# Editing a minibinder against butyrate kinase

The target is butyrate kinase from Mammaliicoccus sciuri, possibly just one domain of it.

Target sequence: MNKVVCNIGSNNTEYVLYNGNEKIIDKKLEKRKNYKLDSNQIINEAVNIAYSNGIYSFEIDEIDLVITK

Starting binder: MTPRETQDAMYNDYNGRFQEILRENPGRTDPDIVLKVRVQLAFLVRAVEDFEEYGRNSPERDEFLRKLQRLLARIGAKLERLLEELAN

Predicted starting complex, target first:
């Protein structure tokens, strides 16, 4: 079970790849200067972290968006 | 699992996650819910694109893609309704 959790914070975003309950890798990014948070940008980052671990987007079982204010 | 069984499981996962977002946020229409739905839509679009390029070519492929496109249309329609609710 491959899952990507997208943690959307006030100053940065964090993408965590899980296999079952095991954290495989994470990546934290600062929010962009001239941004409105874009669903395409979120998905690109989530899919790319999966790609770096040999997982195609259609092999991701779940993408979960967690918004922290 | 057969290719059909795998594709049915993939469809059920995409649809199930979408329905879970709706169940967990009943009666709530705000920018956060809209963003969650937009993300699921973008995820499905990307998965369809990648499957068309890298997925196994089989007789079941076209039917599977049609199913995913119908799901994509349903999610898009829900997003449109949520945007209307947010505006009102």
């Amino acid at each position: 079970m491959n899952k990507v959790v997208c943690n959307i914070g006030s100053n940065n975003t964090e993408y965590v790849l899980y296999n079952g309950n095991e954290k495989i890798i994470d990546k934290k990014l600062e929010k962009r200067k001239n941004y409105k948070l874009d669903s395409n940008q979120i998905i690109n980052e989530a899919v790319n972290i999966a790609y770096s671990n040999g997982i195609y987007s259609f092999e991701i079982d779940e993408i979960d968006l967690v918004i922290t204010k | 699992m057969t290719p059909r069984e795998t594709q049915d499981a993939m469809y059920n996962d995409y649809n199930g996650r979408f329905q879970e977002i709706l169940r967990e946020n009943p009666g709530r229409t705000d920018p956060d819910i809209v963003l969650k739905v937009r993300v699921q839509l973008a995820f499905l679009v990307r998965a369809v694109e990648d499957f068309e390029e890298y997925g196994r070519n089989s007789p079941e492929r076209d039917e599977f893609l049609r199913k995913l496109q119908r799901l994509l249309a349903r999610i898009g329609a829900k997003l449109e309704r949520l945007l209307e609710e947010l505006a009102n």

All structures and effects described here are computed predictions, not measurements.

## Glu20→Ile/Arg46→Gln

Problem: Binder Glu20 sits near the like-charged target Glu62. Binder Arg46 touches target Val47 and hydrogen bonds to Asn44 and, through backbone, Ser57. How does the parent, here the starting binder, respond to isoleucine and glutamine?

Solution: The calculation strongly disfavors the mutant and cannot place it reliably. Losing arginine's reach may outweigh any relief from charge repulsion, though the edits are not separated.

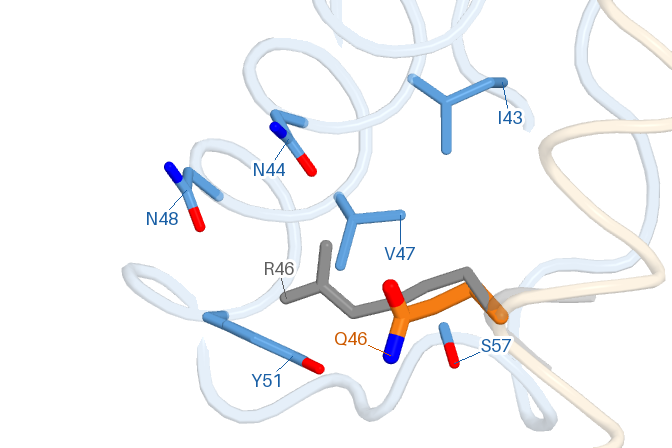
Arg46→Gln overlaid on the parent's pose near target Asn44, Val47 and Ser57, with the old side chain gray, the new one orange and target residues blue. Dashes in these pictures mark polar contacts in a single prediction; a bond that most other predictions lack is treated as absent in the text.

## Asp50→Lys/Phe51→Met

Problem: On binder helix 2, Asp50 hydrogen bonds to target Tyr51 and Ser57, and both it and Phe51 touch target Phe58. Can lysine and methionine stand in?

Solution: The pair is heavily disfavored, with no dependable binding mode. Losing a hydrogen bond acceptor, an aromatic ring or both could be responsible.

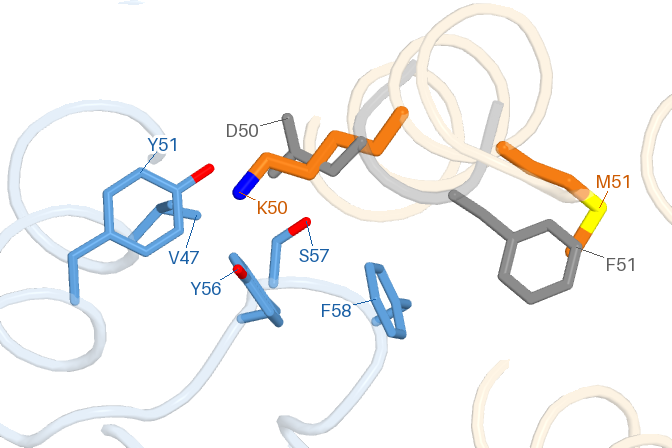
Asp50→Lys/Phe51→Met overlaid on the parent's pose beside target Tyr51, Ser57 and Phe58.

## Ala42→Val

Problem: Binder Ala42, on helix 2, rests against target Ser39 and Ile43. What does a branched side chain do here?

Solution: Valine is favored by the calculation, and this mutant becomes the parent. Val42 touches target Ile43, while binder Arg38 now meets Ser39. Binder Val39 loses target Leu65, and binder Asp50 its bond to Tyr51. The larger nonpolar group probably covers Ile43 better.

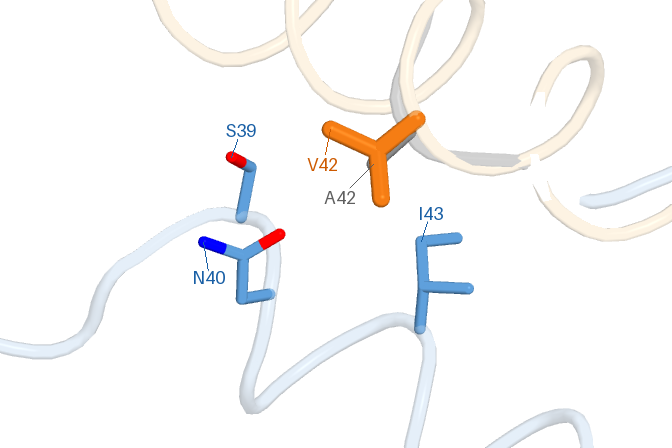
Ala42→Val beside target Ser39, Asn40 and Ile43.

## Ala73→Gly

Problem: Binder Ala73, on helix 3, makes no lasting contact with the target. Does its methyl group matter?

Solution: The calculation is essentially indifferent, so the parent stays. Gly73 also stays clear of the target, and a new contact between binder Leu35 and target Leu37 brings no evident gain.

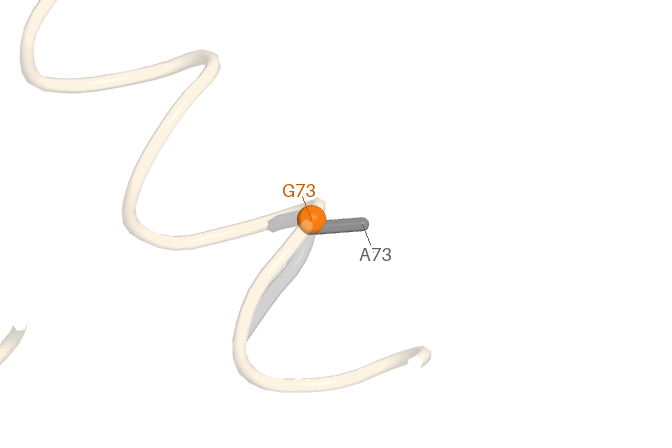
Ala73→Gly, with no target residue close enough to draw.

## Gly76→Ala

Problem: Binder Gly76, also on helix 3, has no regular partner on the target. What happens when it gains a methyl group?

Solution: The calculation favors alanine, which is carried forward. It adds no target contact. Alanine suits helices better than glycine and may steady this one, although the neutral result at position 73 suggests any such effect depends on the site.

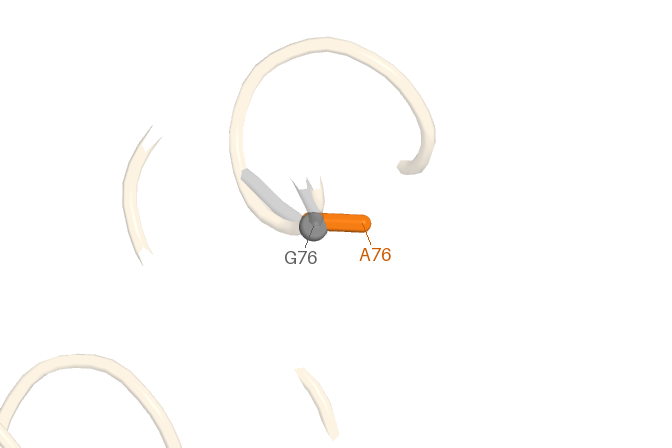
Gly76→Ala, with no target residue within drawing range.

## Phe51→Met

Problem: Binder Phe51 lies against target Phe58. Is methionine a workable replacement on its own?

Solution: This edit is strongly disfavored, and the predicted complex becomes uncertain. Methionine is hydrophobic but flexible, so Phe58 seems to need a flat, rigid partner. The same loss could account for the Asp50→Lys/Phe51→Met result.

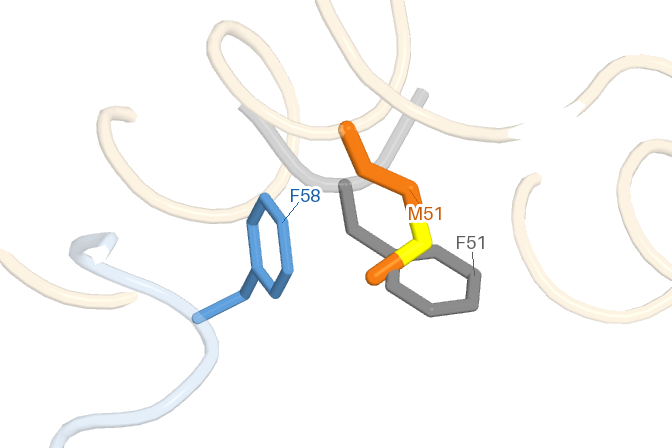
Phe51→Met next to target Phe58.

## Gln40→Met/Phe43→Leu

Problem: Binder Gln40 hydrogen bonds to the backbone of target Ile63, while binder Phe43 contacts target Ile43, Ile60 and Ile63. How do two aliphatic side chains fare?

Solution: The calculation disfavors them by a wide margin, and the binder shifts. Met40 loses hold of the target, and Leu43 keeps Ile60 and Ile63 but not Ile43. Binder Arg17 trades its Glu62 salt bridge for a bond to the target's Asp61 backbone. Methionine cannot replace the amide's hydrogen bond and leucine fills less space, so either may unseat the helix.

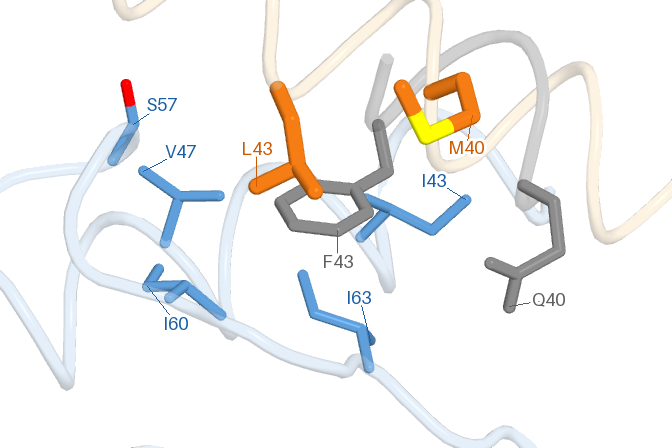
Gln40→Met/Phe43→Leu near target Ile43, Ile60 and Ile63.

## Arg17→Phe/Phe51→Val

Problem: Binder Arg17, on helix 1, forms salt bridges with target Glu62 and Asp64, and binder Phe51 meets target Phe58. What follows from phenylalanine at 17 and valine at 51?

Solution: No trustworthy pose emerges, and the mutant is sharply disfavored. Removing the ring at 51 may be enough, as with methionine, so the cost of losing Arg17's charge is unknown.

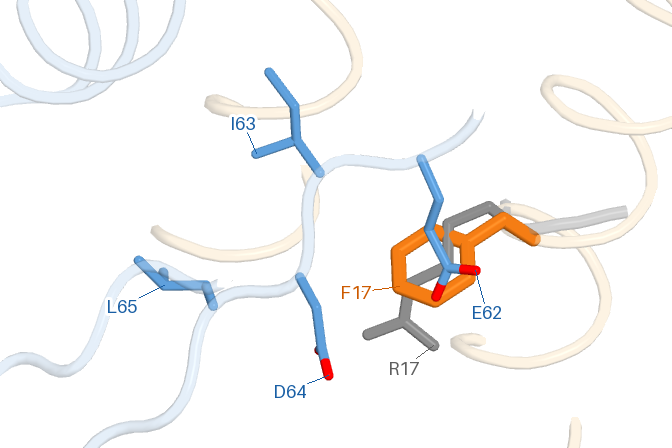
Arg17→Phe overlaid on the parent's pose near target Glu62 and Asp64.

## Ala47→Thr/Asp50→Asn

Problem: Binder Ala47 and Asp50 both touch target Phe58, and Asp50 hydrogen bonds to target Ser57. Will threonine and asparagine fit?

Solution: The calculation strongly disfavors the combination and leaves its docking unresolved. Threonine may crowd Phe58, or neutral asparagine may accept the hydrogen bond less well.

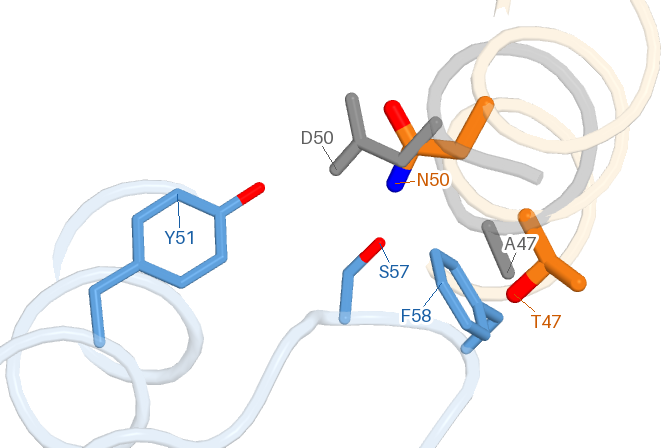
Ala47→Thr/Asp50→Asn overlaid on the parent's pose by target Tyr51, Ser57 and Phe58.

## Gln7→Lys

Problem: Binder Gln7, on helix 1, has no persistent target contact. Does a positive charge here change anything?

Solution: Lysine is heavily disfavored. It makes no lasting contact either, though binder Lys36 loses a hydrogen bond to the backbone of target Leu65. The contacts do not explain so large an effect.

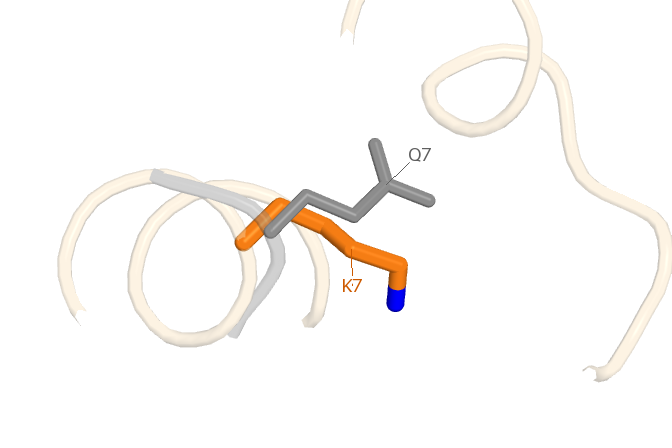
Gln7→Lys, with no target residue near enough to show.

## Val34→Ala/Val37→Ile

Problem: Binder Val34 and Val37 sit on helix 2 without engaging the target. What comes of shrinking one and enlarging the other?

Solution: Together they are favored by the calculation, giving a new parent. Neither new residue engages the target, but binder Val39, Val42 and Arg46 gain contacts with target Leu65, Ser39 and Ile43, respectively. On helix 1, Met10 leaves target Phe58 and Asp13 moves away from the like-charged target Asp61. Repacking within the binder may seat helix 2 better, though neither edit can be credited alone.

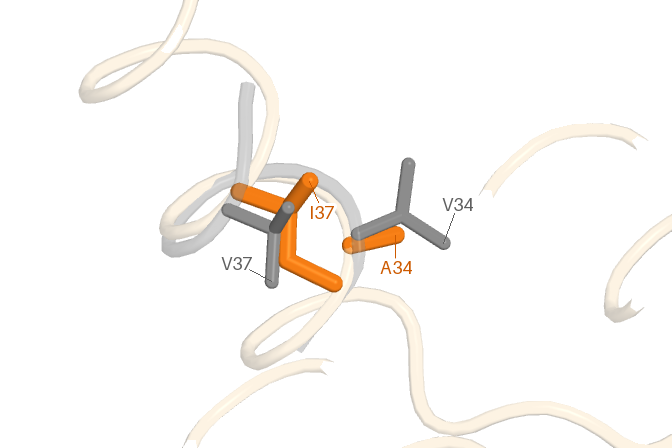
Val34→Ala/Val37→Ile, with no target residue close enough to draw.

## Phe64→Tyr

Problem: Binder Phe64, on helix 3, touches target Tyr56, Phe58 and Glu59. What does an added hydroxyl do?

Solution: The calculation has no real preference, and the parent is retained. Tyr64 keeps the same partners, suggesting that the shared ring does the work.

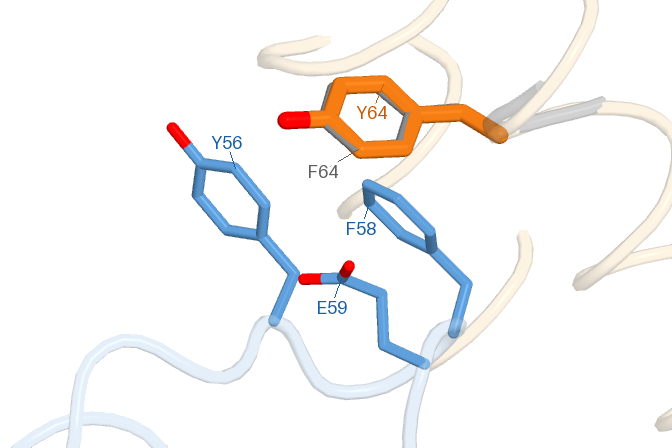
Phe64→Tyr against target Tyr56, Phe58 and Glu59.

## Asp50→Trp/Tyr54→Phe

Problem: Binder Asp50 bonds to target Ser57 and touches Phe58, while binder Tyr54 leans on target Tyr56. Does this patch suit tryptophan and phenylalanine?

Solution: The mutant is strongly disfavored and has no reliable placement. Bulky tryptophan cannot mimic aspartate's hydrogen bonding, a plausible cause, but the missing hydroxyl at 54 could also contribute.

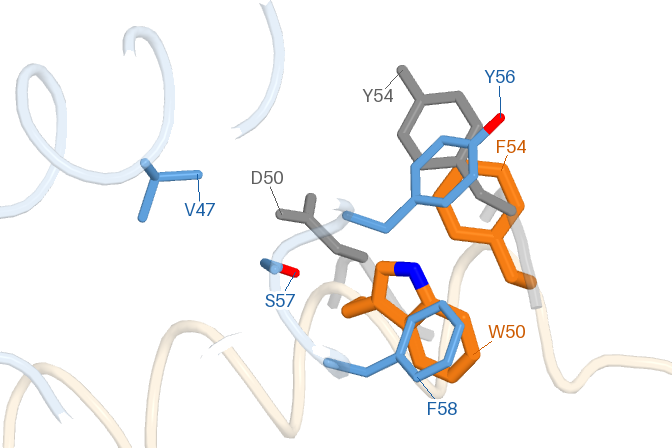
Asp50→Trp/Tyr54→Phe near target Tyr56, Ser57 and Phe58.

## Lys67→Arg

Problem: Binder Lys67, on helix 3, lies against target Glu59 and forms a salt bridge with it. Is arginine interchangeable?

Solution: The calculation disfavors it severely and finds no convincing complex. The charge is unchanged, so the broader guanidinium group may simply fit poorly.

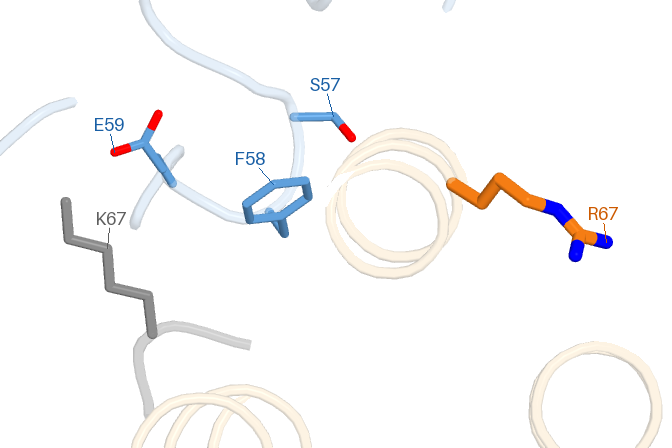
Lys67→Arg overlaid on the parent's pose near target Ser57, Phe58 and Glu59.

## Asn12→Asp/Phe64→Tyr

Problem: Binder Asn12, on helix 1, has no consistent target partner, and binder Phe64 meets target Tyr56, Phe58 and Glu59. How does aspartate combine with tyrosine?

Solution: The mutant comes out about level with the parent, which stays. Asp12 remains off the interface and Tyr64 preserves the ring's contacts, so both edits appear tolerated.

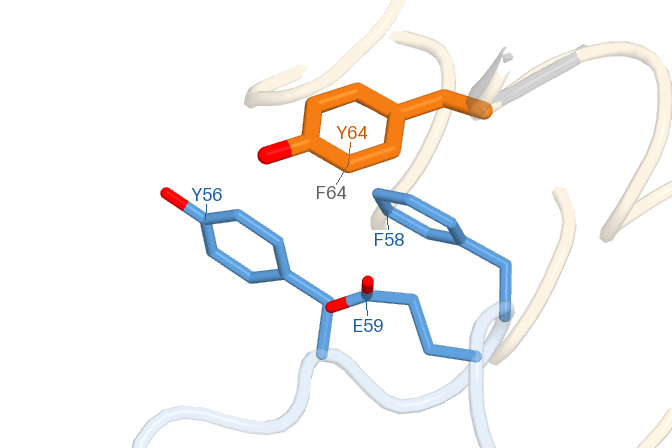
Phe64→Tyr, from the double mutant, beside target Tyr56, Phe58 and Glu59.

## Arg46→Trp

Problem: Binder Arg46 runs along target Ile43 and Val47 and hydrogen bonds to Asn44. Can tryptophan do that job?

Solution: It is strongly disfavored by the calculation, with the binder's position left in doubt. The site probably needs a long, flexible chain with a polar tip, which would also fit the earlier result with the shorter glutamine.

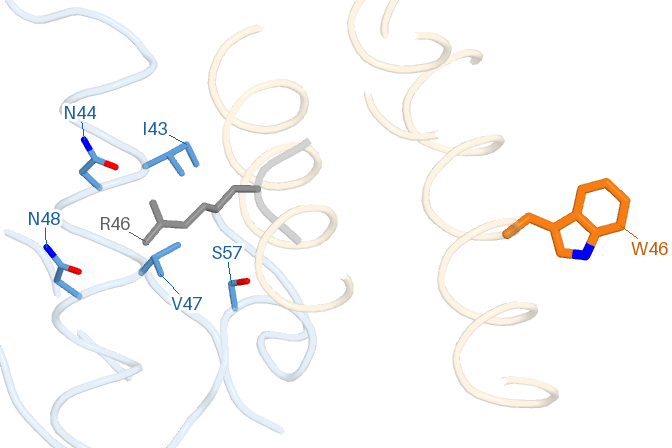
Arg46→Trp overlaid on the parent's pose near target Ile43, Asn44 and Val47.

## The final design

The best design carries Val34→Ala/Val37→Ile/Ala42→Val/Gly76→Ala. The calculation strongly favors it over the start and predicts its interface with confidence.

Final binder: MTPRETQDAMYNDYNGRFQEILRENPGRTDPDIALKIRVQLVFLVRAVEDFEEYGRNSPERDEFLRKLQRLLARIAAKLERLLEELAN

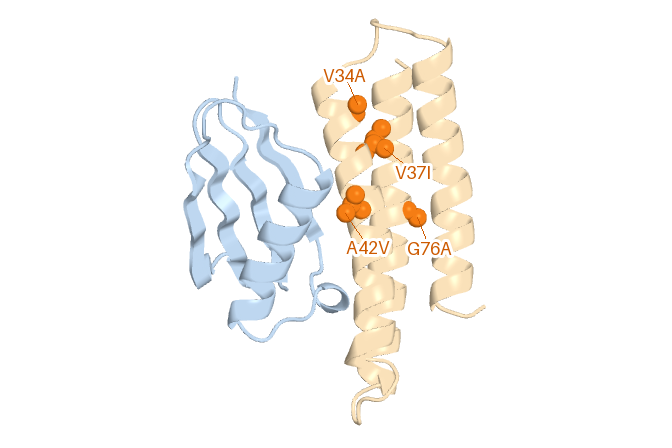
The final complex, with the target pale blue, the binder pale orange and side chains that differ from the start as orange spheres.

## What this target wants

The predictions favor a nonpolar face on binder helix 2. Leu35, Val39, Val42 and Phe43 cover target Ile42, Ile43, Ile60, Ile63 and Leu65, with valine preferred to alanine at 42. Around target Phe58, they favor phenylalanine at binder position 51 and accept phenylalanine or tyrosine at 64.

Polar contacts frame this core. Binder Gln40 bonds to the target's Ile63 backbone, Arg46 to Asn44 and Asp50 to Ser57. Binder Lys67, Arg74 and Lys78 pair with the target's acidic stretch from Glu59 to Asp64, and binder Asp32 with target Lys69, though of these charges only Lys67 was edited. Away from the interface, the predictions favor binder Ala76 and the Ala34/Ile37 pair.

The single edits to avoid, by prediction, are Phe51→Met, Arg46→Trp, Lys67→Arg and, for unclear reasons, Gln7→Lys. Replacing binder Gln40, Phe43, Ala47, Asp50 or Tyr54 also looks risky, but that evidence comes only from paired edits.